# Antibody design against a Planctomycetia plasmid stabilization protein

The target is a plasmid stabilization protein from Planctomycetia.

Target sequence: MKPTTLHEDAEAELCQALEYYAGQRPGLDGEFRREFEEALKRIRENPLTYAVEDDDGVRYCPLRRFPYTLVYVDLNDCVWVAAMAHQHRRPRYWAIRRPSV

Starting antibody Fv, numbered sequentially along each chain: VH: DVQLQESGPSLVKPSQTLSLTCSVTGDSITSDFWSWIRKFPGNRLEYMGFVSSGGFAIYNPSLKSRISITRDTSKNQYYLDLNSVTTEDTATYYCANWSFDYWGQGTLVTVSA VL: DIVLTQSPATLSVTPGNSVSLSCRASQSVSETLHWYQQKSHESPRLLIKYANELQSGIPSRFSGSGSGTDFTLSINSVETEDFGMYFCQQVNNSASTFGGGTKLEIK

Structure prediction before any mutation:
Amino acid sequence: MKPTTLHEDAEAELCQALEYYAGQRPGLDGEFRREFEEALKRIRENPLTYAVEDDDGVRYCPLRRFPYTLVYVDLNDCVWVAAMAHQHRRPRYWAIRRPSV
Amino acid sequence: DVQLQESGPSLVKPSQTLSLTCSVTGDSITSDFWSWIRKFPGNRLEYMGFVSSGGFAIYNPSLKSRISITRDTSKNQYYLDLNSVTTEDTATYYCANWSFDYWGQGTLVTVSA
Amino acid sequence: DIVLTQSPATLSVTPGNSVSLSCRASQSVSETLHWYQQKSHESPRLLIKYANELQSGIPSRFSGSGSGTDFTLSINSVETEDFGMYFCQQVNNSASTFGGGTKLEIK
């Protein structure tokens, strides 16, 4: 089972979401974290679970109760997460992002 | 298997910076997020914060003015720096991953003149 | 900060009997509560995530329940290896807190 890795901007988006939900009510950031961990596990265990929607290999794993989607690519050596995309962001705003070497 | 090992001084003087290293083996530190936790005399545990695989950190607000958690991917290590320590910072310091599945053995740091 | 109160502080039990350990949160934490065992001179060992998710390699005699403010760790038929400290933790990425612990000791 190959590792998952996040683009640095995807990590920033995750951390921003965690801080936001921590400010809303006790325990909500933990609920968000739990859904993120479960989503990450799903795409790592079966990267093909979600279909490619365009010709670029990008796949979308939405969270259930939160308005966020893991935007990811199944690479040979890792499952690469390009974004933790909030539903209100511009479509494909992450499209310039590239995996690190 | 992932293994974590803390290292650093066992004695630090007040007002100095406590600096610890966590060495990670069995996995790359770019594959996870990494935490520091400490246990005070009297069995009280405190979460200190974490650093992401890309180097972003979130800290416990009670420590935010004096804590830094960083990493070096080429050495597969991450670090704790705690500035301006007092005797109240005497504790056993643990490194652990973000999910808390893996912990180091802990290292006792005593802050004393 | 969310305060976690563990009770009792010390619980004496004869091996083979069952016990329940309590963790009460000062505010609702939904199900975002973990349980740890820590023996002398060892690091904490994660037993239960998210109130009731038993971790891999942990004996099935351990179980967790509760949500909101009231949480319980149950040990069915305590074994000699189970003696030690037990901690609960509410999960928060910047200000996570731990309970004060329950010492489980031989009666």

All structures and binding effects described here are computed rather than measured.

## Heavy-chain CDR1

The first trial puts arginine in place of heavy-chain Ser31, which only grazes target Pro3 and Thr4. The predicted hold on the target is tighter, and this becomes the working design. Arg31 lies against Pro3, so the gain probably comes from reach rather than charge.

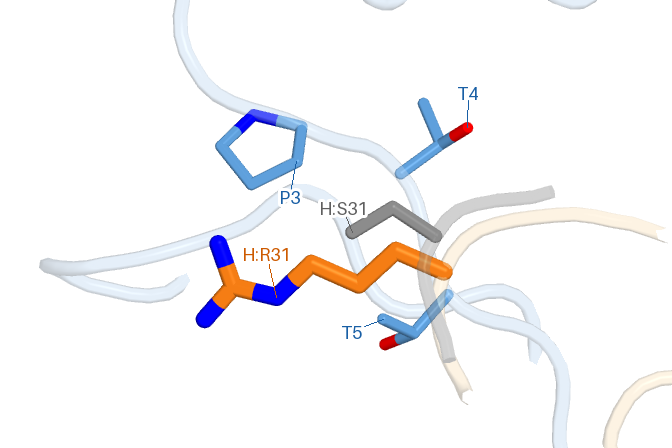
Arginine in place of heavy-chain Ser31 near target Pro3, Thr4 and Thr5, with the old side chain gray, the new one orange and target residues blue. These views use one predicted model apiece and draw its polar contacts as dashes; the text goes by what most predictions agree on, which may be fewer bonds.

## Around the light-chain loops

Next is alanine in place of light-chain Ser94, a CDR3 residue that brushes target Ala22 and Asp29. This variant is predicted to bind about the same and is not kept. Ala94 makes no lasting contact, and neighboring Asn93 loses a hydrogen bond to target Arg33. The serine hydroxyl seems dispensable.

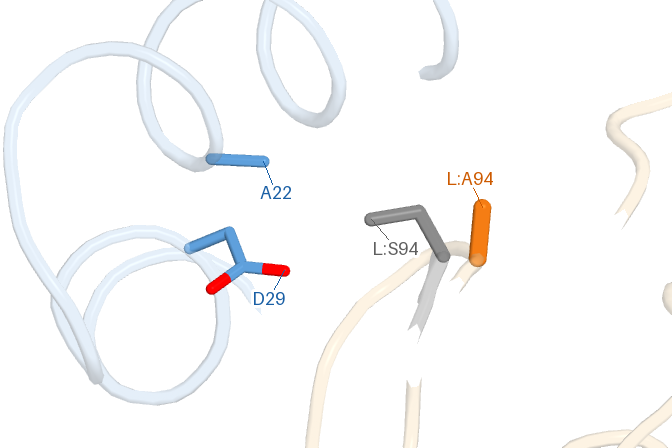
Alanine in place of light-chain Ser94, with target Ala22 and Asp29.

Two mutations come together: glycine in place of heavy-chain Ser99, which skims target Arg33, and aspartate in place of light-chain Thr32, which rests on target Gly30 and Glu31. Modelled engagement improves, and both are carried forward. Gly99 still hardly reaches Arg33, while Asp32 forms a salt bridge with target Arg34. Light-chain Ser30 now hydrogen-bonds to Arg34 as well, though light-chain Glu53 lets go of it, and light-chain Asn92 engages target Gly27 and Gly30. The new charge pair is an appealing explanation, but neither mutation is tested alone.

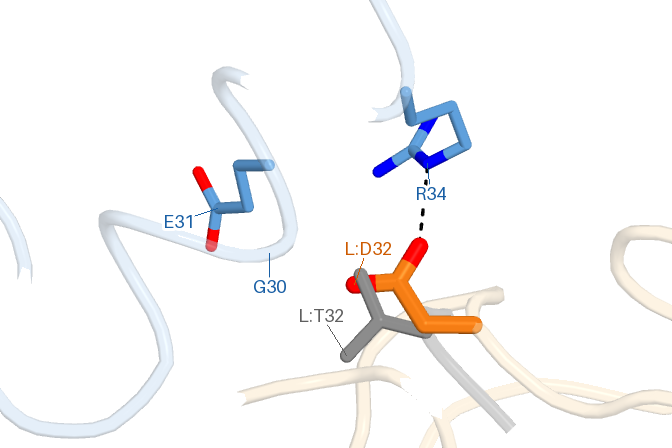
Aspartate in place of light-chain Thr32, with target Gly30, Glu31 and Arg34.

Valine goes in place of light-chain Asn93, now only loosely touching target Gly27, Asp29 and Gly30. The computed hold is neither tighter nor looser, so Asn93 stays. Valine is just as peripheral. Light-chain Ser94 gains a hydrogen bond to Asp29 and light-chain Lys49 loses its salt bridge to target Glu37, changes that may offset each other.

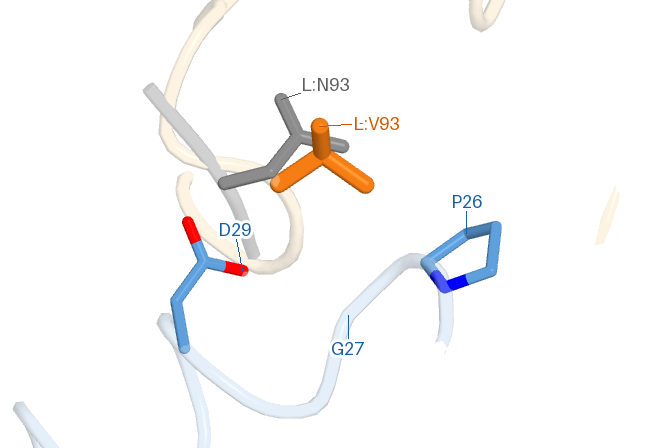
Valine in place of light-chain Asn93, with target Pro26, Gly27 and Asp29.

The following trial pairs methionine in place of light-chain Asp32, the partner of target Arg34, with leucine in place of the lightly engaged light-chain Asn93. This variant is expected to bind worse and is dropped. Met32 lies against target Gly27, Gly30 and Glu31, and Leu93 reaches target Leu18, Glu19 and Ala22. However, Arg34 loses both Asp32 and light-chain Ser30, regaining only light-chain Glu53. The added packing may not repay that loss, though either mutation could be responsible.

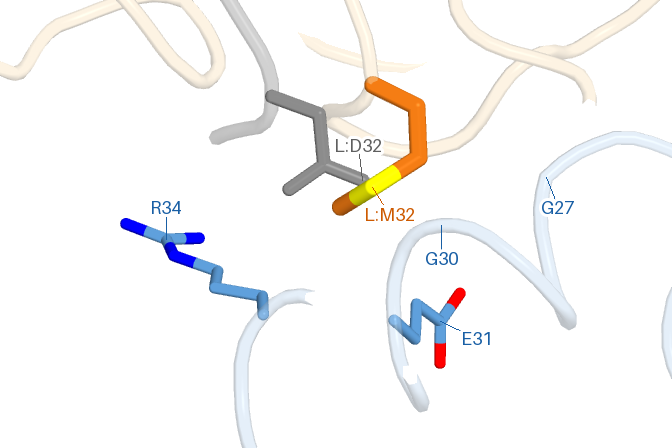
Methionine in place of light-chain Asp32, with target Gly27, Gly30, Glu31 and Arg34.

Proline in place of light-chain Asp32 changes that salt-bridging residue alone. Predicted engagement falls, and the aspartate stays. Pro32 touches only target Gly30, and Arg34 again trades Asp32 and Ser30 for Glu53. Proline may also strain the loop, but the pattern shared with methionine suggests that the carboxylate matters.

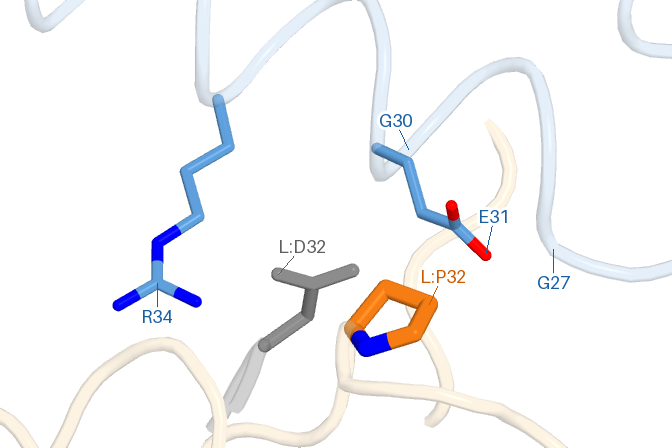
Proline in place of light-chain Asp32, with target Gly27, Gly30, Glu31 and Arg34.

## The target's Glu11 helix and nearby loop

In heavy-chain CDR2, leucine goes in place of Ile58, which sits against target Cys15, Leu18 and Glu19. The modelled hold loosens, so Ile58 is retained. Leucine keeps Leu18 and Glu19 but misses Cys15. The side chains are isomers, so the position of the branch probably decides the fit.

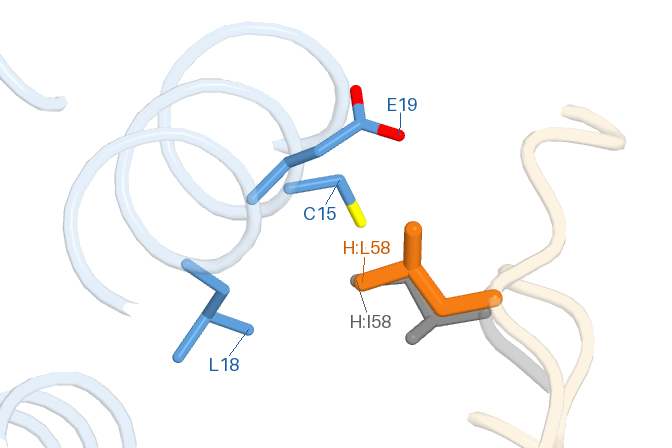
Leucine in place of heavy-chain Ile58, with target Cys15, Leu18 and Glu19.

Threonine in place of light-chain Gln27 alters a CDR1 residue that just reaches target Pro26. Binding is predicted to be about the same, and the working design stands. Thr27 has no persistent contact, which suggests this edge contributes little.

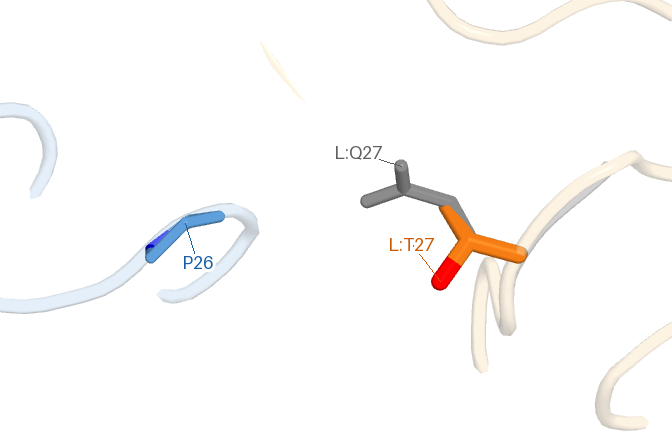
Threonine in place of light-chain Gln27, with target Pro26.

Isoleucine goes in place of heavy-chain Phe33, whose CDR1 ring lies against target Glu11 and Leu14. Computed engagement drops sharply, and the mutation is discarded. Ile33 scarcely reaches either residue, and heavy-chain Ser52 and Gly54 lose their hydrogen bonds to Glu11. The ring seems both to fill space and to steady that polar network.

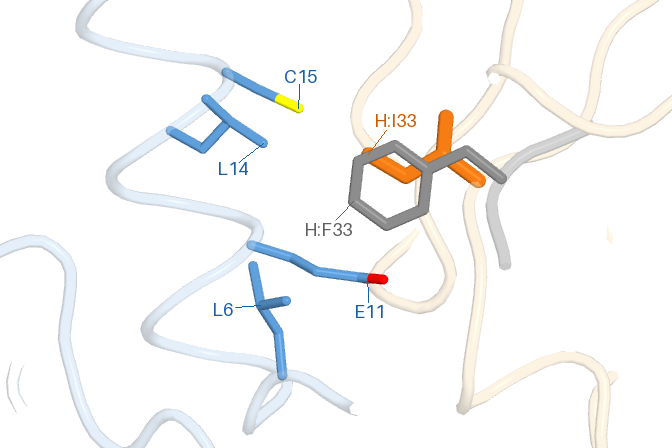
Isoleucine in place of heavy-chain Phe33, with target Leu6, Glu11, Leu14 and Cys15.

Now serine goes in place of heavy-chain Gly54, whose backbone hydrogen-bonds to target Glu11. The predicted hold tightens, and Ser54 joins the working design. It keeps the backbone bond, adds a side-chain bond to Glu11 and rests against target Glu8. A small hydroxyl donor likely suits a carboxylate already held by heavy-chain Ser52 and Ser53.

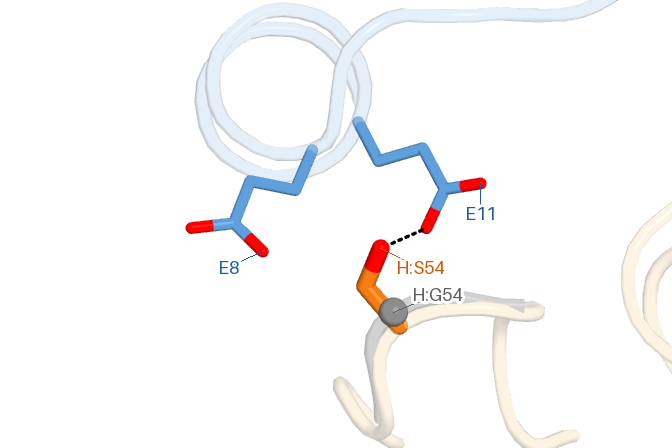
Serine in place of heavy-chain Gly54, with target Glu8 and Glu11.

Methionine in place of heavy-chain Phe50 replaces a CDR2 ring that covers target Cys15. This variant is expected to bind worse and is set aside. Met50 finds no stable contact, presumably because a slim, flexible chain cannot supply the ring's broad surface.

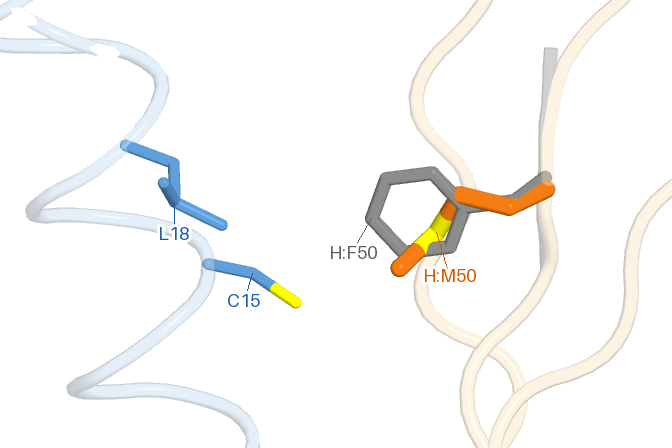
Methionine in place of heavy-chain Phe50, with target Cys15 and Leu18.

Proline goes in place of light-chain Ser94, whose backbone now hydrogen-bonds to target Asp29. Modelled engagement is reduced, so serine stays. Pro94 touches Asp29 but has no amide hydrogen to donate. Since alanine was tolerated earlier, the backbone probably matters more here than the side chain.

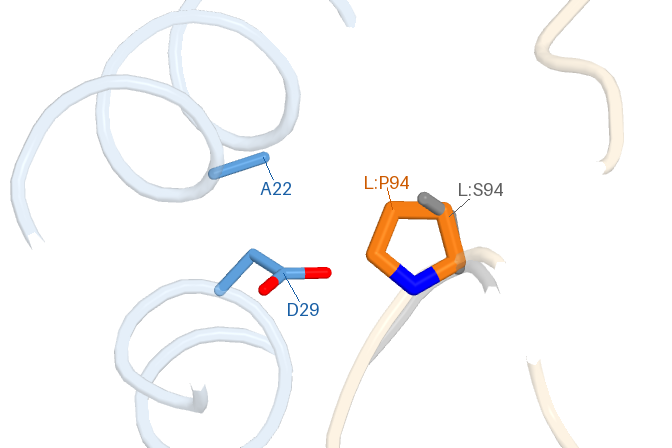
Proline in place of light-chain Ser94, with target Ala22 and Asp29.

Leucine in place of heavy-chain Ser54 changes the residue that touches target Glu8 and hydrogen-bonds to Glu11. The computed hold is far looser, and Ser54 is kept. Leu54 contacts both glutamates and retains the backbone bond, but the hydroxyl bond is gone and heavy-chain Ile58 slips off target Cys15 and Leu18. Glycine also lacked a hydroxyl, so a loss this large suggests that greasy bulk sits badly between these acids.

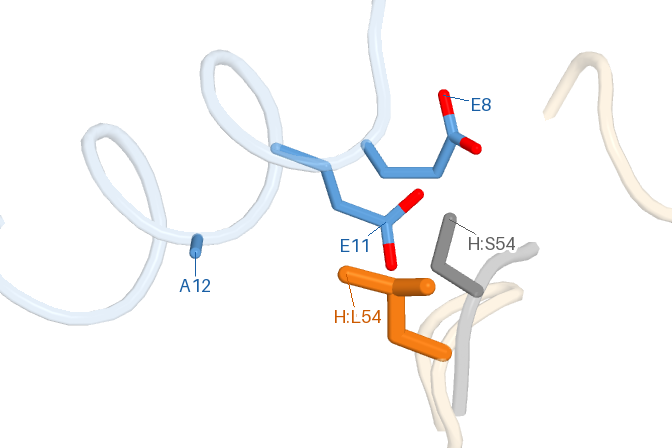
Leucine in place of heavy-chain Ser54, with target Glu8, Glu11 and Ala12.

Tryptophan goes in place of heavy-chain Phe33, the ring against target Glu11 and Leu14. This variant is predicted to bind much worse and is not kept. Trp33 preserves that packing, reaches target Cys15 and hydrogen-bonds to Glu11, so the contacts do not explain the loss. Taken with isoleucine, it suggests a site closely fitted to phenylalanine.

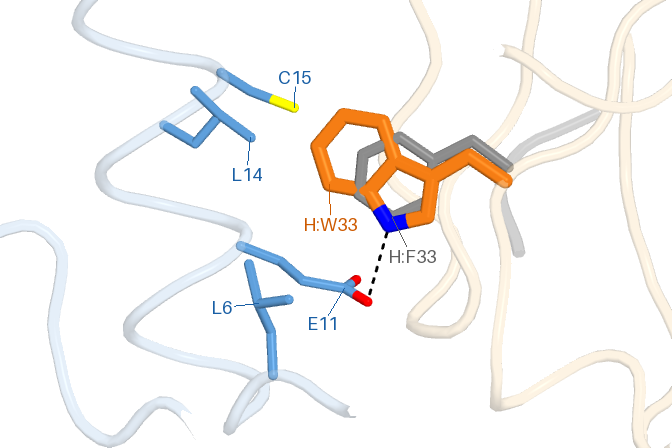
Tryptophan in place of heavy-chain Phe33, with target Leu6, Glu11, Leu14 and Cys15.

## Across both target helices

Lysine goes in place of light-chain Tyr50, a CDR2 residue that lies against target Arg34 and Glu37 and hydrogen-bonds to the latter. Predicted engagement falls steeply, and tyrosine stays. Lys50 forms a salt bridge with Glu37, but light-chain Lys49 loses its own, and light-chain Glu31 parts from Arg34. The lysine probably competes with its neighbor while replacing a flat platform for Arg34 with a like charge.

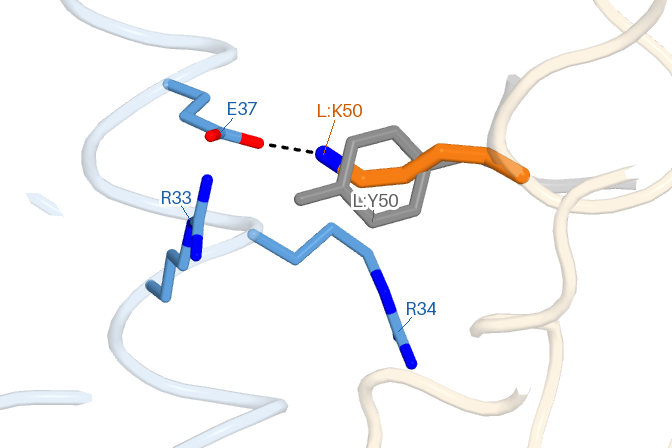
Lysine in place of light-chain Tyr50, with target Arg33, Arg34 and Glu37.

Another trial combines tyrosine in place of heavy-chain Phe56, which covers target Ala12 and Cys15, with alanine in place of light-chain Asn92, which touches target Gly27 and bonds backbone to backbone with Gly30. The modelled hold is looser, and neither is adopted. Tyr56 keeps its packing, extends to target Gln16 and hydrogen-bonds to Glu19. Ala92 keeps the backbone bond but loses Gly27. That loss may contribute, but the two effects cannot be separated.

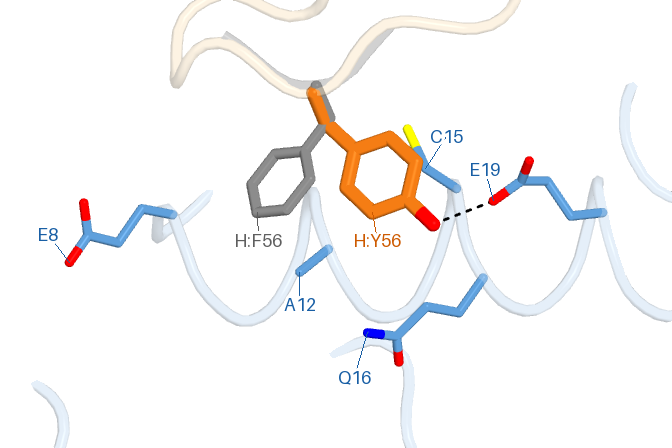
Tyrosine in place of heavy-chain Phe56, with target Ala12, Cys15, Gln16 and Glu19.

Asparagine in place of heavy-chain Phe50, the ring on target Cys15, comes with phenylalanine in place of light-chain Asn93, which skirts target Gly27, Asp29 and Gly30. This variant is expected to bind far worse and is dropped. It yields no reliable binding arrangement, so its contacts cannot be read. Losing the ring fits the methionine result, but bulk at light-chain position 93 could also be responsible.

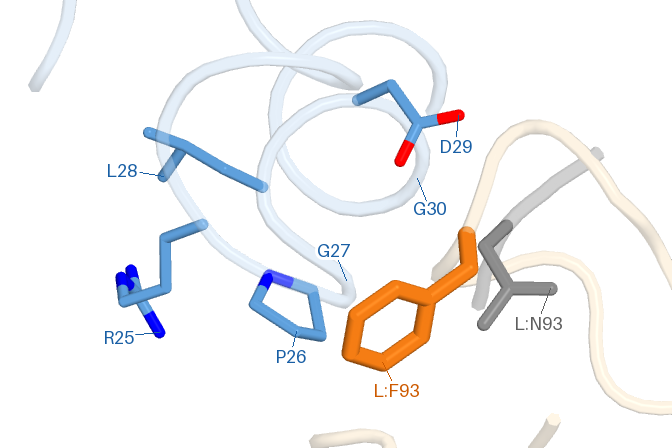
Phenylalanine in place of light-chain Asn93, with the variant laid onto the earlier design's pose beside target residues Arg25 through Gly30.

## What the target wants

The best design carries heavy-chain Arg31, Ser54 and Gly99 and light-chain Asp32. It is predicted to bind far better than the starting antibody, with a confidently modelled interface.

Final sequences: VH: DVQLQESGPSLVKPSQTLSLTCSVTGDSITRDFWSWIRKFPGNRLEYMGFVSSSGFAIYNPSLKSRISITRDTSKNQYYLDLNSVTTEDTATYYCANWGFDYWGQGTLVTVSA VL: DIVLTQSPATLSVTPGNSVSLSCRASQSVSEDLHWYQQKSHESPRLLIKYANELQSGIPSRFSGSGSGTDFTLSINSVETEDFGMYFCQQVNNSASTFGGGTKLEIK

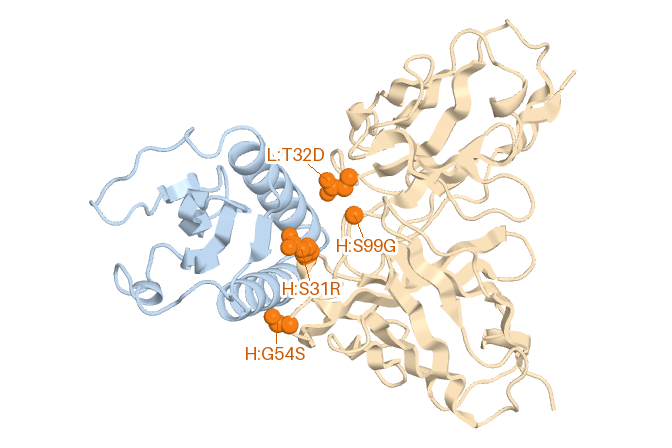
The final complex, with the target pale blue, the binder pale orange and side chains that differ from the start as orange spheres.

Along the target's Glu11 helix, the predictions favor small hydrogen-bond donors at heavy-chain positions 52 to 54, and closely fitted hydrophobic residues: heavy-chain Phe33 on Leu14, Phe50 and Ile58 on Cys15. Heavy-chain Phe56 adds packing there, and Trp98, never varied, holds target Arg33 and Phe36. Heavy-chain Arg31 is favored too, although its Pro3 contact is not evident in the final model.

On the other helix, they favor light-chain Glu31 and Asp32 around target Arg34, Tyr50 spanning Arg34 and Glu37, and Lys49 paired with Glu37. Light-chain backbone at positions 92 and 94 holds the adjoining target Gly30 and Asp29, while positions 27, 93 and 94 accept modest substitutions without gain.

The predictions argue against resizing heavy-chain Phe33, removing the heavy-chain Phe50 ring, greasy bulk at heavy-chain 54, lysine at light-chain 50 and proline at light-chain 32 or 94. Extra contacts alone are a poor guide to predicted binding on this surface.